# Design review: an antibody Fv against MTH_771

The site on UPF0047 protein MTH_771, from Methanothermobacter thermautotrophicus, posed a problem of mixed charge. It consisted mostly of loops, with aspartates close to arginines and little hydrophobic surface. A binder on such a surface has to replace the water around polar groups with well-placed partners, and any charge it offers to one residue may repel a neighbour.

Target sequence: MKCGVFMEVYTQELPLRTSRRVELIDITSMVSGVLESSGIRNGILNVFSRHSTSAIFINENESRLLSDIESMLEGTVPVDASYGHNAIDNNADSHLRAVLLGGSQTVPVINGSMDLGTWQSIFFAELDGPRNRRIRVSVAGKP

Starting Fv sequences: VH: QITLKESGPTLVKPTQTLTLTCTVSGFSVSKQALHWIRQPPGKALEWLGVISPRGATLYNAAFMSRLTITKDNSKNQVVLTMNNMDPVDTATYYCARSKRRGNNFEYWGQGTLVTVSS VL: DIQMTQSPSSLSASVGDRVTITCKASQDIDGSLAWYQQKPGKAPKLLIYDADFLQTGVPDRFSGSGYGTDFTFTISSLQPEDIATYFCQQYGRNRVTFGQGTKLEIK

The predicted pose of the binder on its target:
């Protein structure tokens, strides 16, 4: 009588051109646009950076906190330190910072919206810019 | 004000060892990686290798059995040594520095032509 | 190693023409591609880095585009001083490779 439950998968790649070496960009509106285009109302949304020198994180969009995040990255993984990766590329700090922050975030989709708290924004962290970057947004769920 | 200059012999006999020195000013080899690149007459550029600020090296696989790159931080110099030279190794040899991030070469020496013949 | 296939190998054009040169990488290099100009007896000069960023001091008639494996270099209006050989270079992996070059001449 009834077949199995169908889940849809919608995927979109978003280009992003960054302008500074370290840049924290609120991409919440861009990601919301992909969700709207998907027609999916309940499920899971994933945001994935396609680059090893960038990251995705969720936190508050408040300018002093963003400055504190940049300071934390420098304090934990200084640019001017002795890294083995710098044999042919002077960006080991960018790779290590990306490892610390993580390359993706997953957000529940409830009634057509991302289930973000009031103070949560989705950020793309440029750690080795300026560059042309690619962000993969995938939504899996039911219309 | 950044300059790189290659120096060494312009003529080498087959089987001999080539030694070239890259002397730099305007920056320190203790803080920037230096690359060696060559160009046979009328042919494409060939990347030879790189030495990092801390002295780590990476070589083109085609040359790694006879290629050594070393440096002297106090003299601000990087040295290319290439064993067992052959006439096919006749080329203009360049040292180069990339932009601050990435291996796209913003600064080049003027190059030195090395001829390998009897 | 990543192979760079550059085309055409030579090109003749008139002053004022739009010139297009392509490079294809054997593997995905994202945007890690540079374009160089080399005149006889001179070292290469960096024109474009990271596929489409113009190097400081380079005229804006030069441009680049592309991402992944297929890249294009354009001179919007050829000038007499643009006679040179043009090379692409990838740096998406630790080891660098260059294209074979395109010799550009004026008709």

All structures and binding outcomes here came from computation rather than experiment. HC and LC denote the binder's heavy and light chains, and numbering runs sequentially along each chain. Each variant was made from the reference, meaning the best design up to that point.

In the starting model, HC R101 in CDR-H3 formed a salt bridge with target D128. In CDR-L2, LC D52 paired with target R17, while LC F53 lay against target R17, P130 and R131. HC S52 rested on target A87, and HC L58 and LC N94 both met target I88.

## 1. HC L58Y and HC R101H

Against the reference, this variant lost on predicted affinity. In CDR-H2, HC L58 had rested on target I88, and HC R101 had lain against target N91 while pairing with D128. Histidine is shorter than arginine and mostly neutral, so it probably could not sustain that salt bridge. The variant yielded no reliable model of the complex, however, and the bulkier tyrosine may also have contributed.

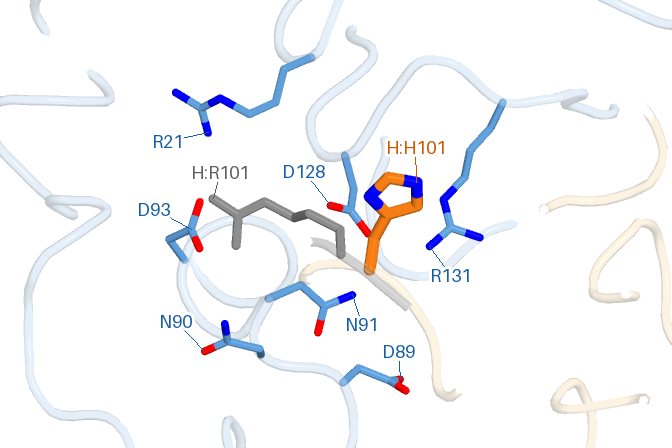
HC R101H is shown with the old side chain in gray, the new one in orange, and target residues including N91, D93 and D128 in blue. The close-ups each come from a single predicted structure, whose polar contacts are dashed; some don't hold up in repeat predictions, and the text doesn't count them.

## 2. LC D30E, LC D52S and LC N94P

This variant was predicted to be a weaker binder than the reference. LC D30 had only grazed target H51, whereas LC D52 had engaged target R17 and N132, and LC N94 had leaned on target I88. Serine removed a complementary charge, and proline may have distorted CDR-L3. The new residues could not be placed with confidence, so neither explanation was established.

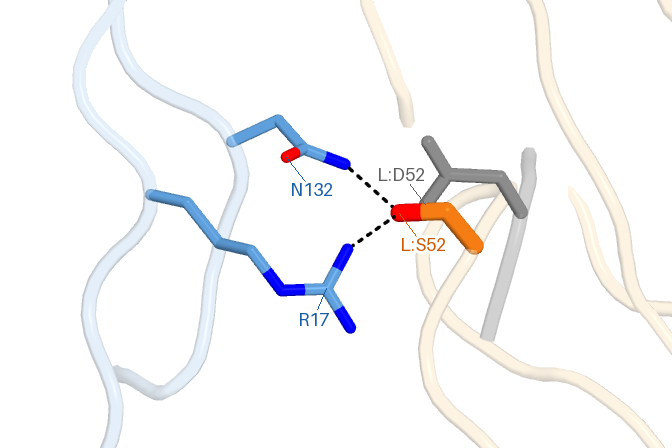
LC D52S is shown beside target R17 and N132.

## 3. HC A33M, HC P53E and HC R101H

Modelled binding under these mutations was impaired. HC A33 in CDR-H1 had made no lasting contact, and HC P53 in CDR-H2 had only brushed target N86. Of the replaced residues, only HC R101 had been firmly engaged, making loss of its salt bridge to target D128 the likeliest cause. No dependable structure emerged to exclude effects on loop shape.

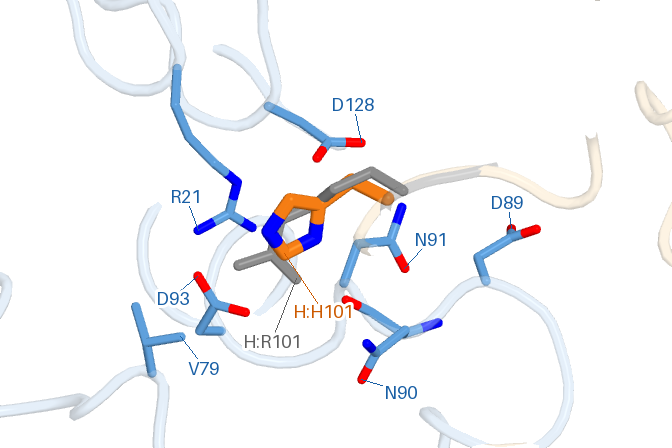
HC R101H is shown among target R21, N91, D93 and D128.

## 4. HC R101I, HC N103L and LC D28Q

The variant fell behind the reference on computed affinity. Hydrocarbon side chains could reproduce neither the salt bridge from HC R101 to target D128 nor the hydrogen bond from HC N103 to the target I88 backbone. LC D28 had no consistent partner. The binding geometry remained uncertain, but the result suggested that this part of CDR-H3 needed polar groups.

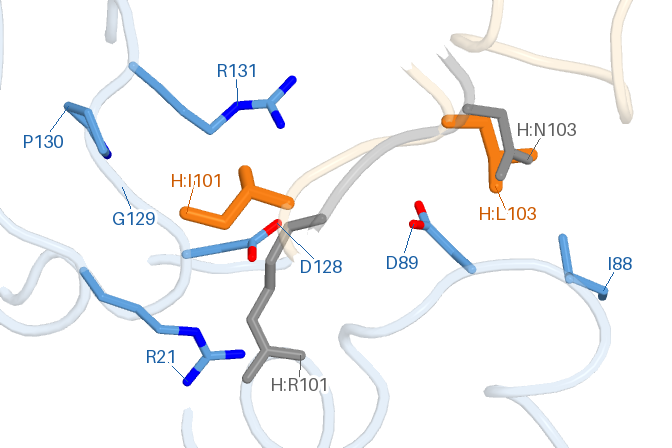
HC R101I and HC N103L are shown with target I88, D89 and D128.

## 5. HC R101Y and LC F53Y

These mutations gave a weaker predicted binder, and the starting design remained the reference. Tyrosine at HC 101 could donate a hydrogen bond but offered no positive charge to target D128. At LC 53 it added a hydroxyl to the ring that had covered target R17, P130 and R131. The HC mutation was the more drastic, although no trustworthy complex was obtained to show its effect.

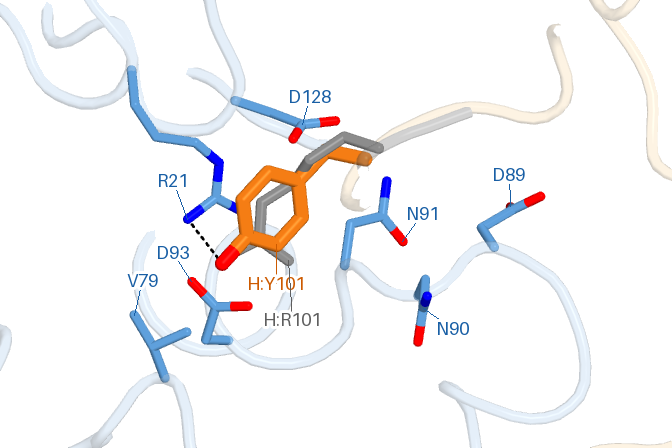
HC R101Y is shown near target N91, D93 and D128.

## 6. HC Q32T and LC D50N

Predicted binding under this pair was greatly improved, and the variant became the reference. LC D50 in CDR-L2 had only skimmed target P130, R131 and N132, whereas asparagine hydrogen-bonded to the P130 backbone. An amide can donate to a backbone carbonyl, which a carboxylate cannot.

HC Q32T gave up a faint contact with target N90. Elsewhere, HC R100 gained hydrogen bonds to target V79 and N90, HC R101 met target R21, and the HC G102 backbone lost a bond to target D89. The gain may have come from the new amide, from resettling of CDR-H3, or from both.

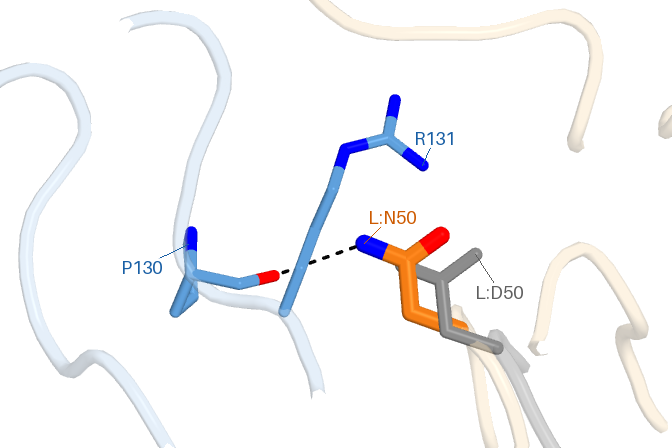
LC D50N is shown beside target P130 and R131.

## 7. HC P53I, HC G102R and LC D52S

Against the reference, this variant lost slightly on predicted affinity. HC G102 had still shared a main-chain hydrogen bond with target D89. Arginine instead reached the backbone of target D128 and G129, bringing its charge close to target R131. LC S52 hydrogen-bonded to target R17 and N132 but lacked the salt bridge, and HC I53 stayed peripheral. New salt bridges from LC D28 and D30 to target R134 apparently did not cover the costs.

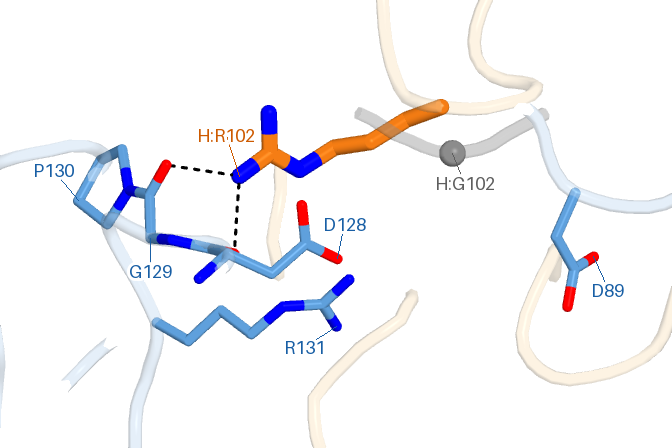
HC G102R is shown with target D89, D128, G129 and R131.

## 8. HC N103Y and LC N50D

This variant was computed to be a weaker binder than the reference. HC Y103 kept a hydrogen bond to the target I88 backbone and added close contact with that residue. Restoring LC D50 removed the bond to target P130, and HC R54 lost contacts with target S82. Either the missing amide or the added bulk in CDR-H3 could have been responsible.

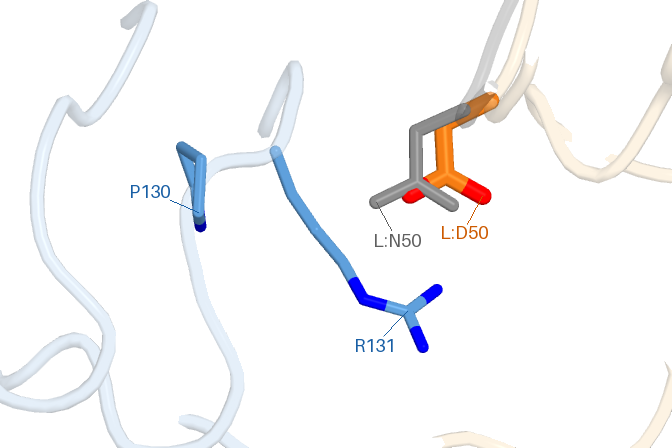
LC N50D is shown next to target P130 and R131.

## 9. HC G102H, LC F53I and LC N94L

Predicted binding under these mutations was severely impaired. They removed the flexible HC glycine that had bonded to the target D89 backbone, the flat LC ring against target R17, P130 and R131, and the LC amide beside target I88. Branched isoleucine may have been a poor substitute for an aromatic face, but without a credible bound structure the loss could not be assigned.

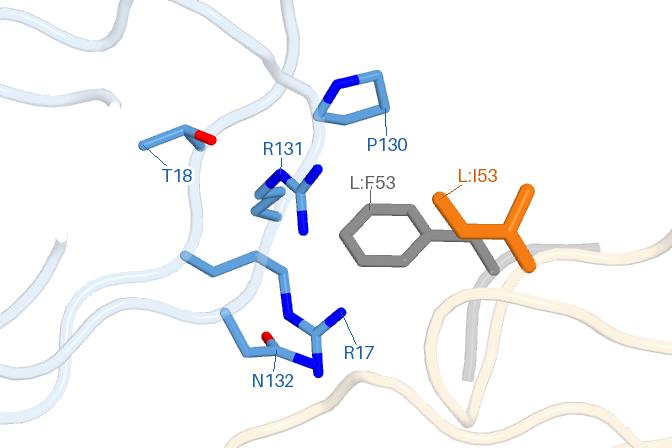
LC F53I is shown with target R17, P130 and R131.

## 10. HC R100A and LC D52S

The variant roughly tied with the reference on predicted affinity and was not carried forward. HC R100 had paired with target D80 and hydrogen-bonded to target V79 and N90. Alanine kept only the bond from its own backbone to N90. LC S52 again exchanged the salt bridge to target R17 for hydrogen bonds. Both charges may have been dispensable, as exposed salt bridges often are, or opposing effects may have cancelled.

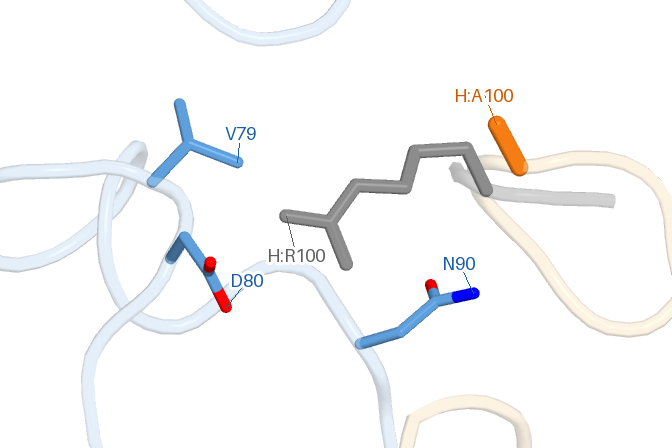
HC R100A is shown near target V79, D80 and N90.

## 11. HC P53I, HC R100A and HC G102R

This combination was a slightly stronger predicted binder and became the reference. HC A100 retained only a light touch on target N90, and HC I53 had no stable contact. HC R102 gave up glycine's bond to target D89 and lay along target R131. Arginines can stack despite their like charges, which may have made this acceptable.

HC R101 shifted its close contact from target D128 toward N91, and HC N103 lost its bond to target I88. With so much lost, the contacts did not clearly explain the gain.

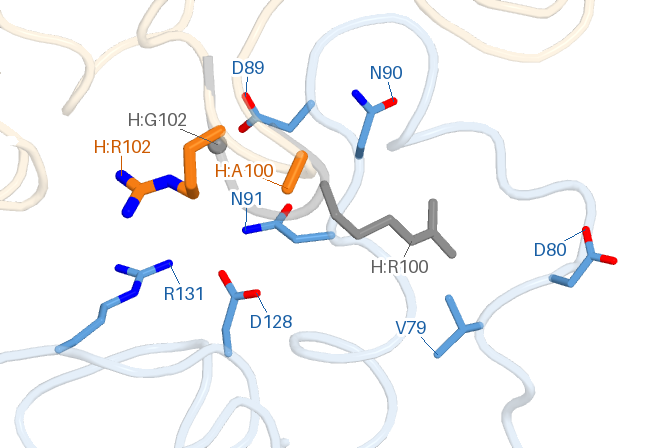
HC R100A and HC G102R are shown with target D80, D89, N90 and R131.

## 12. HC A56L and HC N103Y

Computed binding under this pair was impaired. HC L56 in CDR-H2 rested on target A87 as alanine had. HC Y103 replaced asparagine's hydrogen bond to target D89 with one to the I88 backbone. HC R102 gained a salt bridge to target D89, but HC L58 lost its contact with target I88, and HC R101 no longer lay against target R21 and N91. The large ring may have displaced its neighbours.

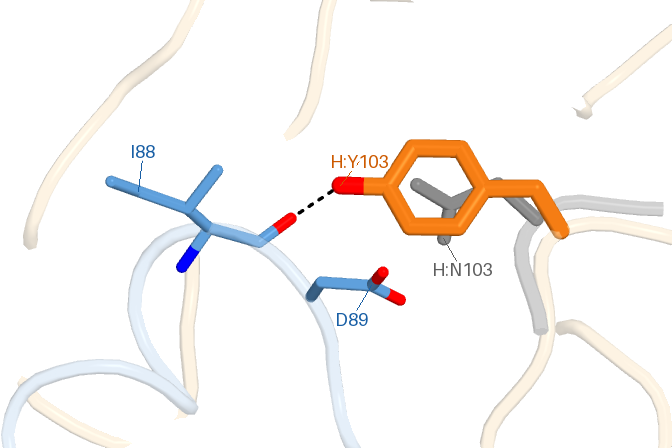
HC N103Y is shown beside target I88 and D89.

## 13. HC S30T, HC A56L and LC R93K

On predicted affinity, this variant was about level with the reference, which was retained. Neither HC 30 nor LC 93 engaged the target steadily before or after mutation, and HC L56 again sat on target A87. Leucine's apparent neutrality here pointed to HC N103Y as the likelier liability in variant 12.

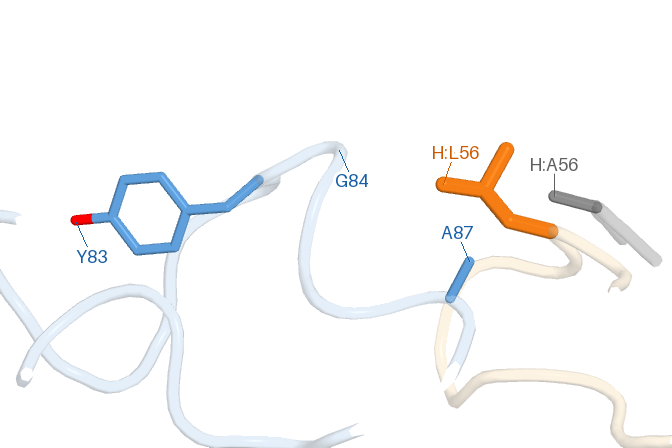
HC A56L is shown with target Y83, G84 and A87.

## 14. HC R101T and LC F53Y

This variant was modelled as a slightly weaker binder than the reference. HC R101 had formed salt bridges with target D93 and D128 and a hydrogen bond to S94. Threonine lost these, but stayed against target N90 and N91 and hydrogen-bonded to D128. LC Y53 kept the ring contacts and added bonds to the backbone of target T18 and R131. Those additions, and relief of repulsion from target R21, may have softened the loss.

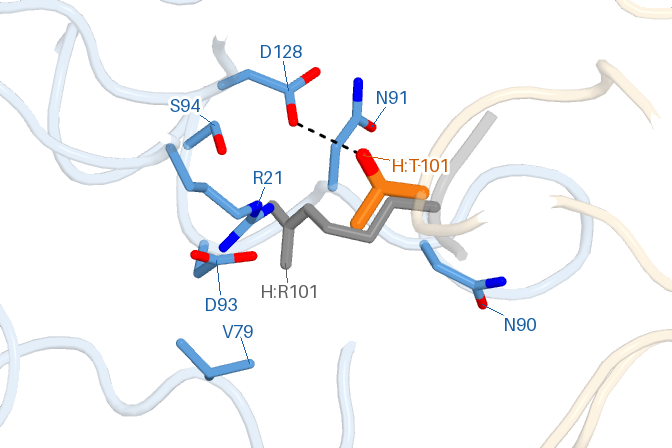
HC R101T is shown among target N90, N91, D93 and D128.

## 15. HC R101N and LC F53R

Predicted binding under these mutations was greatly impaired. HC N101 contacted target R21 and N90 but engaged neither D93 nor D128. LC R53 made hydrogen bonds to target T18, R131 and N132, yet lost the contact with P130 and placed a positive charge beside R17. The Fv also shifted, with HC S52 and L58 losing their contacts on target A87 and I88. Poorer charge matching at both mutated positions was a plausible cause.

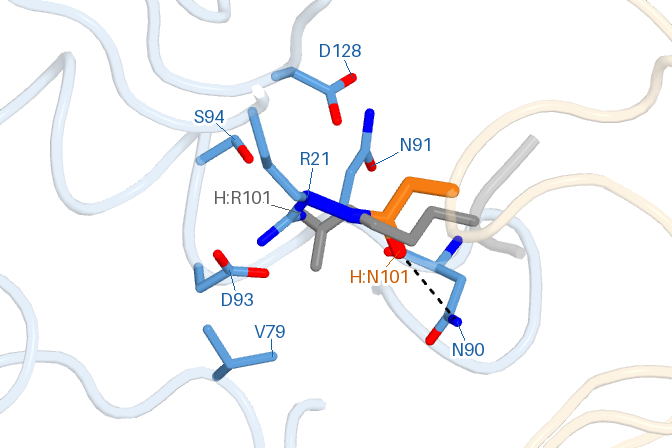
HC R101N is shown with target R21, N90, D93 and D128.

## 16. HC S52G, HC A56L and HC N103Y

Against the reference, this variant lost on computed affinity. Glycine at HC 52 only brushed target A87, where serine had fitted closely, although HC L56 now spanned target A87 and I88. HC Y103 lost the bond to target D89 and scarcely reached I88. The salt bridge to target D128 passed from HC R101 to HC R102. Every variant containing HC N103Y had fared worse, though none isolated it.

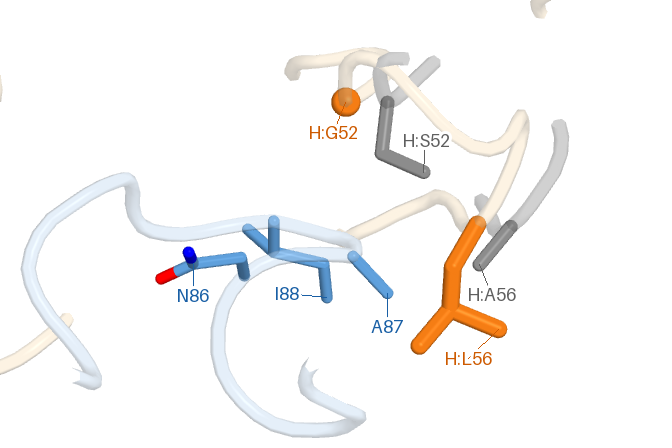
HC S52G and HC A56L are shown beside target N86, A87 and I88.

## 17. HC A33K, HC R54K and LC N50D

This variant was predicted to be a slightly stronger binder and became the reference. Where alanine had made no steady contact, HC K33 reached along target N90 and donated a hydrogen bond to the I88 backbone. HC K54 lost arginine's bond to target S82, and LC D50 lost asparagine's bond to target P130.

HC R102 meanwhile gained a salt bridge to target D128 and bonds to the D128 and P130 backbones. It may thus have taken over the donor role of LC N50, which would explain why the reversion was tolerated here. No single mutation could be credited.

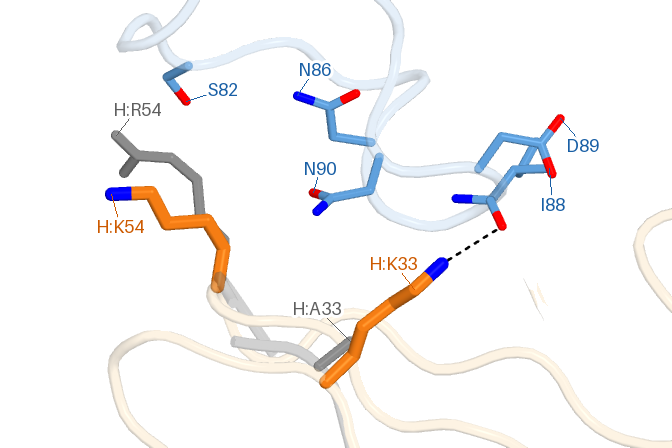
HC A33K and HC R54K are shown with target S82, I88 and N90.

## The resulting design and what the predictions favored

Variant 17 was the best design overall: VH: QITLKESGPTLVKPTQTLTLTCTVSGFSVSKTKLHWIRQPPGKALEWLGVISIKGATLYNAAFMSRLTITKDNSKNQVVLTMNNMDPVDTATYYCARSKARRNNFEYWGQGTLVTVSS VL: DIQMTQSPSSLSASVGDRVTITCKASQDIDGSLAWYQQKPGKAPKLLIYDADFLQTGVPDRFSGSGYGTDFTFTISSLQPEDIATYFCQQYGRNRVTFGQGTKLEIK

It carried HC Q32T, A33K, P53I, R54K, R100A and G102R, with the LC back at its starting sequence. Its predicted binding was far better than that of the starting Fv, although confidence in the modelled interface was only moderate.

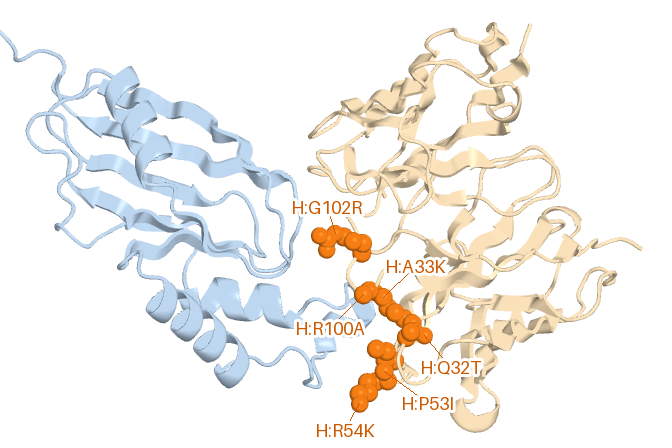
The final complex is shown with the target in pale blue, the binder in pale orange, and side chains that differ from the start as orange spheres.

The predictions favored long, positively charged side chains directed at the target's aspartates and backbone carbonyls. Arginine at HC 101, paired with target D93 and D128, had the most consistent support: every variant replacing it fared worse, though always alongside other mutations. Arginine at HC 102 and lysine at HC 33 supplied further donors, each arriving within a small gain. A donor for the target P130 backbone appeared useful, whether from LC N50 or HC R102.

Around that centre, the models favored a compact amide at HC 103 for target I88 and D89, an aromatic ring at LC 53 against target R17, P130 and R131, and, less decisively, aspartate at LC 52 for target R17. HC S52, LC N94 and framework LC Y67 provided contacts with target A87, I88 and R134 respectively, while the arginine at HC 100 seemed expendable. The predictions argued against shorter or uncharged residues at HC 101, tyrosine or leucine at HC 103, and isoleucine or arginine at LC 53.